# Minibinder swaps against a Planctomycetales PDZ domain protein

The target is a PDZ domain-containing protein from Planctomycetales, and the sequence shown may be just one domain of it.

Target sequence: MTLDLDEGWKRQGDLSWRVSSWNLRKMTTGGLVLETADPARRRAARIDPDATALVVAYVGQYGEHAAGKEAGFLKDDLIVAFDGRKDLRSESELFAYALEERRPGERVSVTVLRDGREIELTLPMQR

Starting binder: SIEDMTPQELLIRIYILGDRIMDIDYGADKAGEEPSDEVKDLLKSKAATTKRLNEVLDRKEAEENQ

The site is rich in aromatic side chains: target W17 and Y62 in loops, W22 in a helix and Y58 in a strand. The binder has 66 residues and lays its first helix across this surface, with some contact from its second. All structures and binding effects here are computed, and none comes from a laboratory measurement.

Every swap is in the binder. Each variant is built from and compared with the current lead, initially the starting binder.

## I12Y, R13M and D25W

All three positions are in helix 1. I12 packs against target W17, R13 has no stable contact, and D25 hydrogen-bonds to target Y58 and Y62.

With these swaps, predicted binding weakens sharply, and no reliable pose emerges. Two contacting residues become bulky aromatics, so crowding or the loss of D25's hydrogen bonds may be responsible.

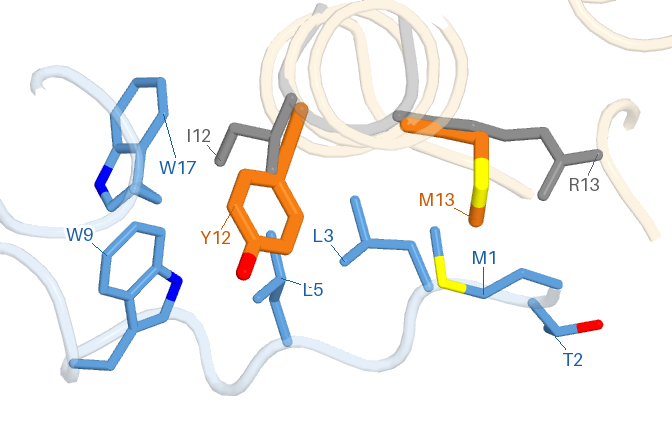
I12Y and R13M overlaid on the earlier pose near target L5, W9 and W17, with old side chains gray, new ones orange and target residues blue. In every panel, a dashed line is a polar contact in that particular model; the text counts only contacts that most of the models share.

## I16E, P35G and L43Y

I16 in helix 1 has no lasting contact. P35, in the loop between the helices, grazes target Y62, and L43 in helix 2 packs against that ring.

Carrying these swaps, the binder forms a much weaker predicted interaction than the current lead, and its placement is uncertain. Glycine could loosen the loop, or tyrosine could be too large beside target Y62.

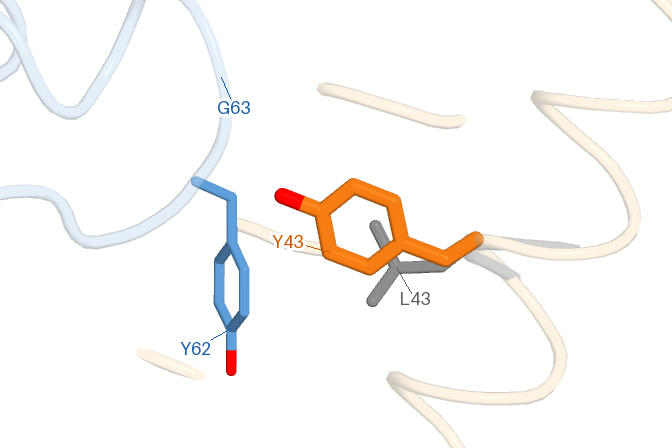
L43Y overlaid on the earlier pose, with target Y62 and G63.

## E9D, I16M and M22R

In helix 1, E9 and I16 make no regular contact, while M22 nestles among target W22, Y58, G60, Y62 and H65.

The predicted verdict is a large loss, with no dependable pose. Putting a charge into M22's largely aromatic surroundings is a plausible cause, though M22R is not tested alone.

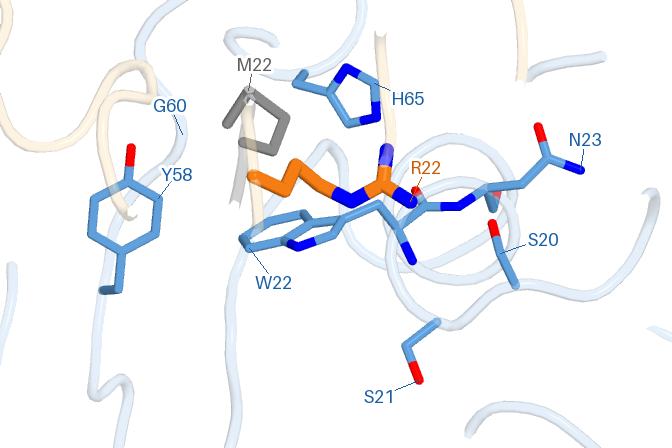
M22R overlaid on the earlier pose, with target W22, Y58, G60 and H65.

## R13K, D19N and D29E

Along helix 1, R13 has no steady partner and D19 hydrogen-bonds to target S20. D29 rests on target Y58 and forms a salt bridge with target K75.

This variant is predicted to underperform the current lead, and its pose is unresolved. The swaps are conservative, but neutralizing D19 or lengthening D29 may upset closely fitted polar contacts.

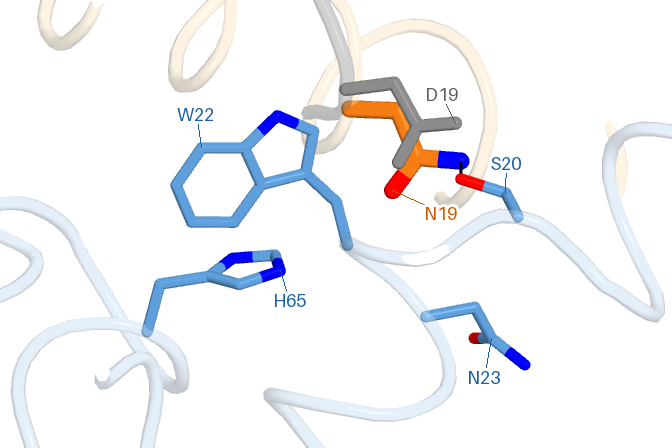
D19N with target S20, W22, N23 and H65.

## R13E, D25E and E34P

Neither R13 in helix 1 nor E34 in the loop holds a contact. D25 hydrogen-bonds to target Y58 and Y62 and packs against the latter.

Carrying these swaps, the binder is predicted to bind better and becomes the current lead. E25 keeps the hydrogen bond to target Y58, adds one to the backbone of target Q61, and packs against both and Y62. Binder K46 gains a salt bridge with target E64, while binder I21 loses its packing on target Y62.

Glutamate's extra reach may suit this stretch of the target. E13 and P34 make no steady contact but could help through charge or loop stiffness, so the credit cannot be divided.

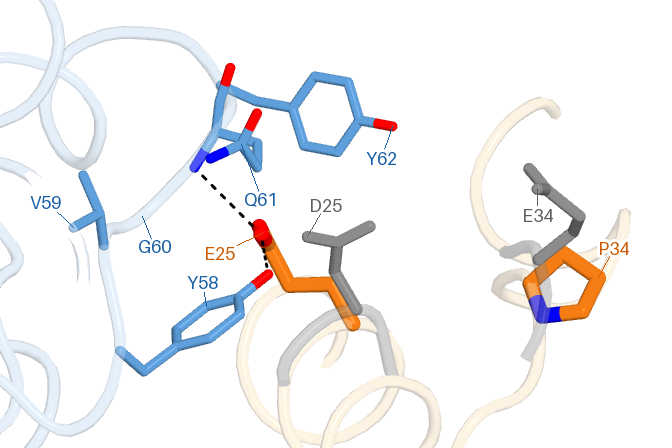
D25E and E34P with target Y58, G60, Q61 and Y62.

## Q8S, E25A and D29E

Q8, early in helix 1, has no stable contact. E25 hydrogen-bonds to target Y58 and Q61, and D29 pairs with target K75.

With these swaps, predicted binding falls steeply, leaving no trustworthy pose. Alanine cannot make E25's side-chain hydrogen bonds, which may explain the fall, though the other swaps could contribute.

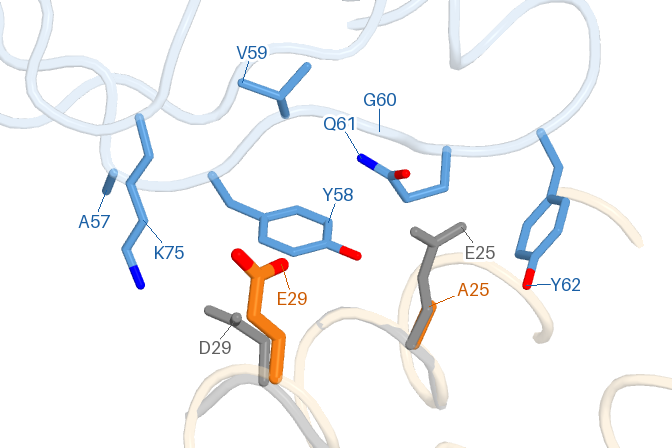
E25A and D29E overlaid on the earlier pose, with target Y58, Q61, Y62 and K75.

## Q8R

This swap changes only Q8, which has no consistent target contact.

Carrying Q8R, the binder's modelled interaction is far weaker than the current lead's. R8 packs against target W9 and hydrogen-bonds to target Q12, but the pose shifts. Binder E25 loses its contacts with target Y58 and its hydrogen bond to the Q61 backbone. In this background, new contacts at one end of the helix seem to cost more valuable ones at the other.

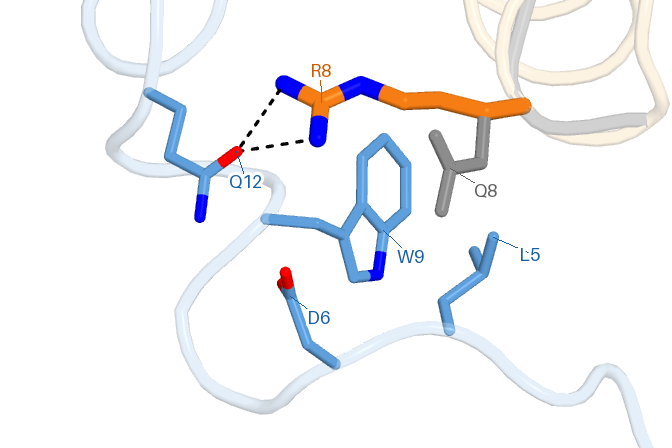
Q8R with target L5, W9 and Q12, the old binder overlaid on the new pose.

## D29Y

D29, late in helix 1, lies against target Y58 and forms a salt bridge with target K75.

The computed verdict on D29Y is a loss. Y29 packs against both target residues, but a neutral ring cannot form the salt bridge, and the packing apparently does not compensate.

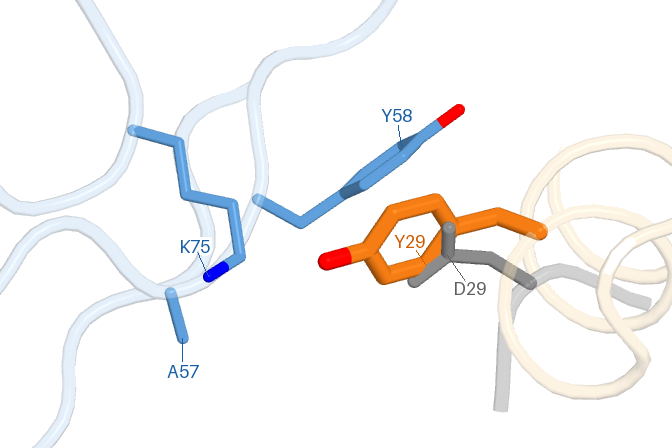
D29Y with target A57, Y58 and K75.

## D29L

Here leucine replaces the same aspartate beside target Y58 and K75.

The variant is predicted to underperform the current lead badly, with no convincing pose. Like tyrosine, leucine removes the negative charge, and it also lacks any polar group. That may account for the larger drop.

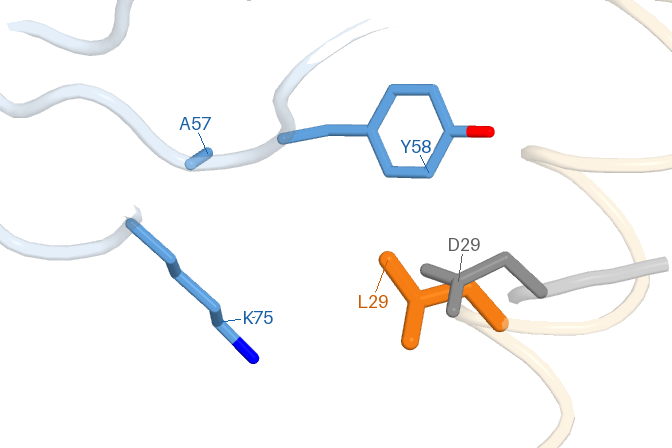
D29L with target A57, Y58 and K75.

## P35L

In the current lead, loop residue P35 has no steady contact with the target.

Carrying P35L, the binder is predicted to bind better, and the swap is carried forward. L35 packs against target Y62, and binder Q8 gains contact with target W9. Leucine probably helps by extending a nonpolar surface from the loop to the tyrosine ring.

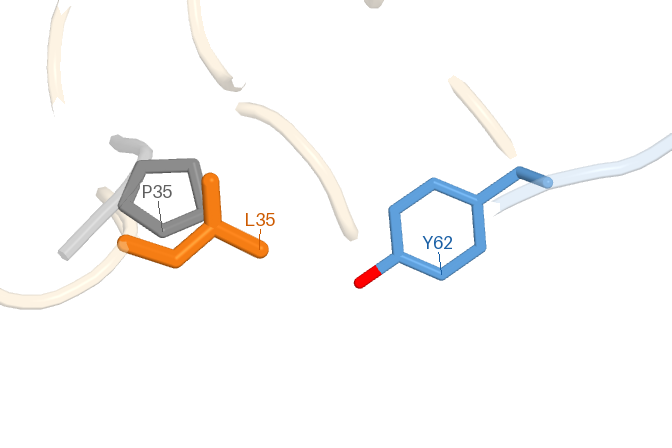
P35L with target Y62.

## D37P, K46L and T50V

In helix 2, D37 and T50 have no stable contacts, and K46 forms a salt bridge with target E64.

With these swaps, predicted binding weakens greatly, and the binder cannot be placed reliably. The salt bridge is no longer possible, and proline may alter the start of the helix, but the cause is not isolated.

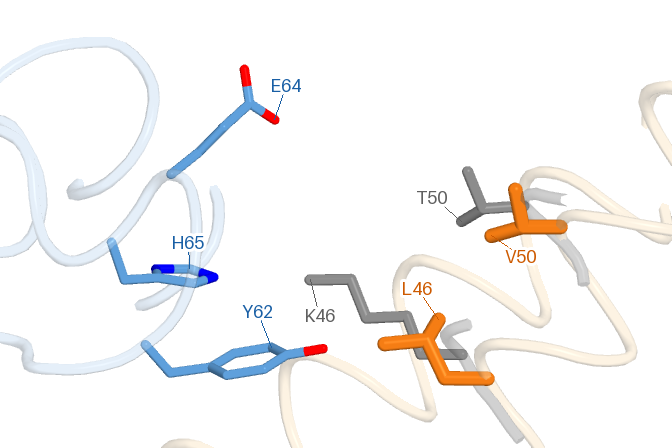
K46L and T50V with target Y62, E64 and H65.

## I21L, L43M and L57A

I21 in helix 1 brushes target Y62. In helix 2, L43 packs against that ring and L57 against target M1 and L3.

The variant forms a far weaker predicted interaction than the current lead and has no settled pose. Alanine removes most of L57's nonpolar surface, while the other swaps could disturb packing around target Y62.

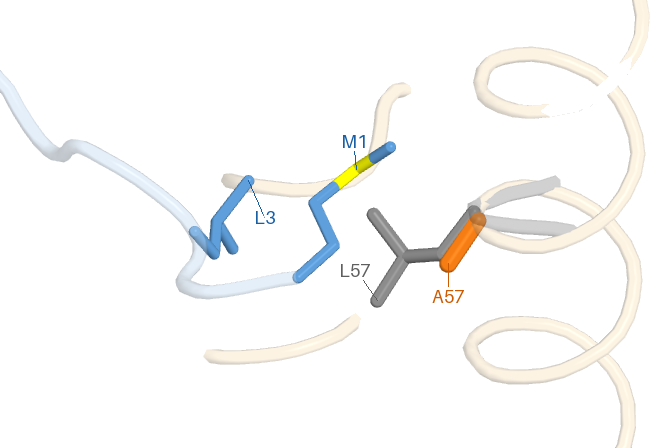
L57A overlaid on the earlier pose, with target M1 and L3.

## E25V, L43D and E64M

E25 hydrogen-bonds to target Y58 and Q61, and L43 packs against target Y62. The binder's own E64, late in helix 2, only grazes target M1.

The predicted verdict is a heavy loss, without a credible pose. Valine cannot supply E25's side-chain hydrogen bonds, and aspartate puts a charge where leucine meets an aromatic ring. Either could be costly.

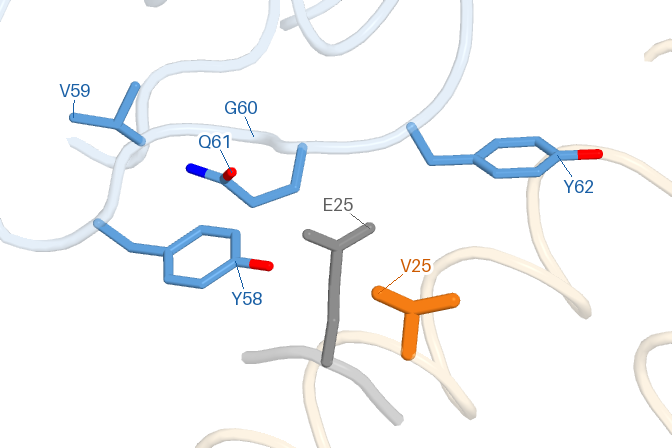
E25V with target Y58, G60, Q61 and Y62.

## L11M, V39L and L43I

L11 in helix 1 packs against target L3. In helix 2, V39 just reaches target Y62, and L43 rests on it.

This variant is predicted to underperform the current lead. M11 holds no contact, and although L39 and I43 both pack against target Y62, binder L35 no longer does. Binder Y15 gains hydrogen bonds to the backbone of target R18 and S20, and packs against target N23. The lost packing may outweigh these gains, but the contacts give no clear answer.

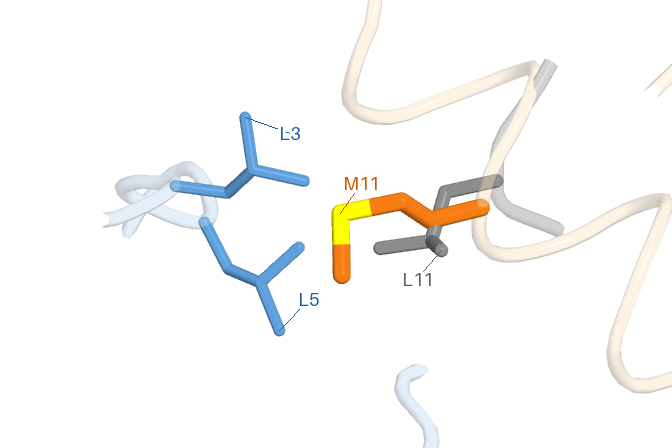
L11M with target L3 and L5.

## D29Y with L35 in place

D29Y is now made in a lead that contains L35. D29 still touches target Y58 and pairs with target K75.

Carrying D29Y, the binder is predicted to bind worse. Y29 again trades the salt bridge for packing. Binder M22 also loses contact with target Y58 and G60, and binder Y26 with target V33, suggesting that the larger ring disturbs its neighbors.

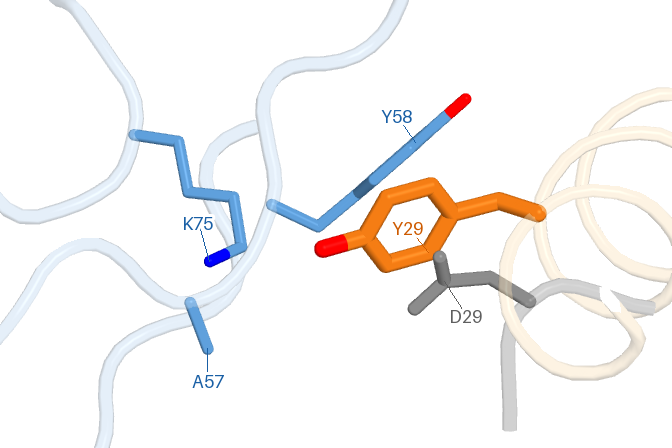
D29Y with target A57, Y58 and K75.

## Q8R, K46L and E61L

Q8 now packs against target L5 and W9. In helix 2, K46 pairs with target E64, and E61 touches target M1.

With these swaps, predicted binding improves greatly, and the variant becomes the current lead. The pose shifts. R8 packs against target W9, L46 has no steady contact, and L61 lightly touches target R127. Binder L11 gains packing on target R127, while binder Y15 gains packing on target V19 and a backbone hydrogen bond to target N23. Binder D19, M22 and Y26 lose contact with target W22, G60 and V33, respectively.

Q8R alone hurts an earlier lead, and K46L appears in a losing set, so the benefit probably depends on the combination and its new pose.

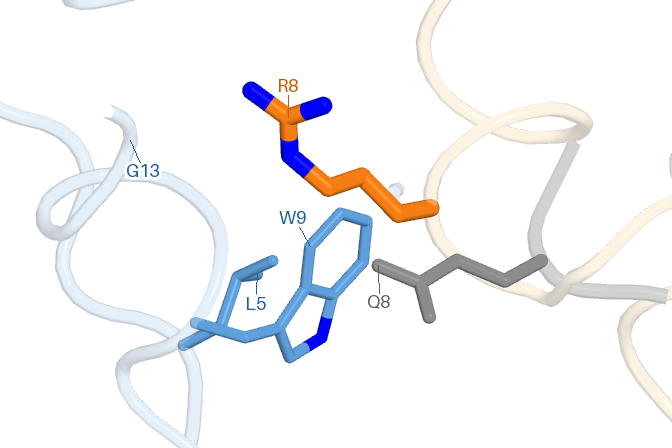
Q8R with target L5, W9 and G13.

## I12T, I16K and Y26K

In helix 1, I12 and I16 both pack against target W17, while Y26 lies against target W22 and Y58.

Carrying these swaps, the binder forms a much weaker predicted interaction than the current lead and has no reliable pose. Polar or charged side chains replace three that cover aromatic rings, which likely undermines the packing.

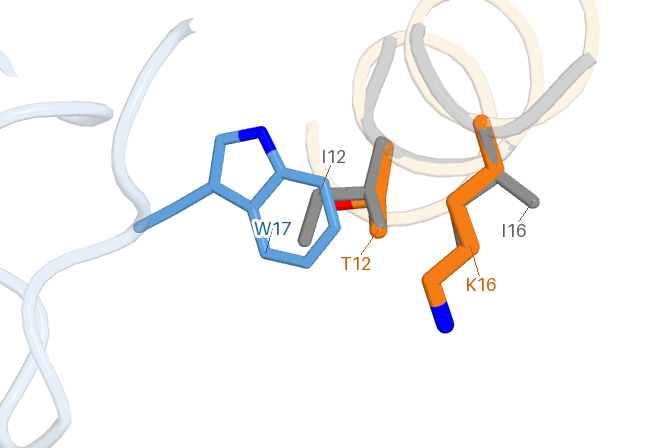
I12T and I16K overlaid on the earlier pose, with target W17.

## The resulting design

The best design overall carries Q8R, R13E, D25E, E34P, P35L, K46L and E61L. It is predicted to bind far better than the starting binder, and its interface is modelled with confidence.

Final sequence: SIEDMTPRELLIEIYILGDRIMDIEYGADKAGEPLSDEVKDLLKSLAATTKRLNEVLDRKLAEENQ

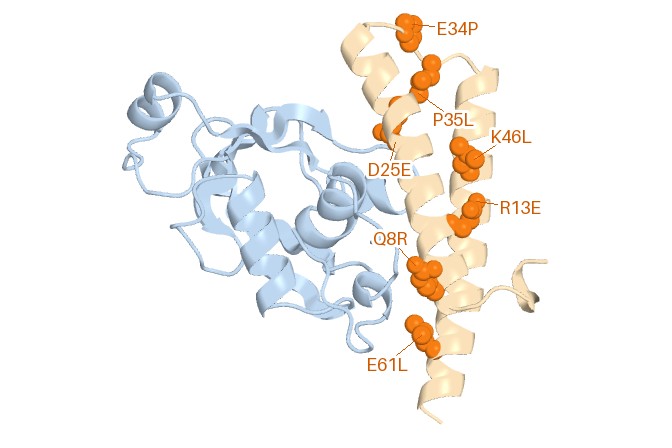
The whole final complex, with the target pale blue, the binder pale orange and side chains that differ from the start as orange spheres.

## What the target wants from a binder

The predictions favor nonpolar cover for the target's aromatic rings. Binder I12 and I16 cover target W17, M22 and Y26 meet target W22 and Y58, and L35 and L43 pack against target Y62. Binder Y15 spans target W17, V19, N23, M27 and R127. Of these positions, only 35 is tested alone, with leucine preferred to proline.

The favored design surrounds this packing with acidic side chains. Binder D19 hydrogen-bonds to target S20 and N23, D23 to target W22, and E25 to target Y58 and the backbone of Q61 and Y62. Aspartate is preferred at binder position 29, beside target Y58, although its salt bridge with target K75 is not seen in the final pose. In helix 2, binder N54, L57 and D58 engage target R127.

The predictions disfavor tyrosine or leucine at binder position 29. Less certainly, since the swaps come in groups, they argue against nonpolar residues at 25 and against charges at 16, 22, 26 or 43. Arginine at 8 is favored only alongside other changes, so an added contact is best judged by what happens to the whole pose.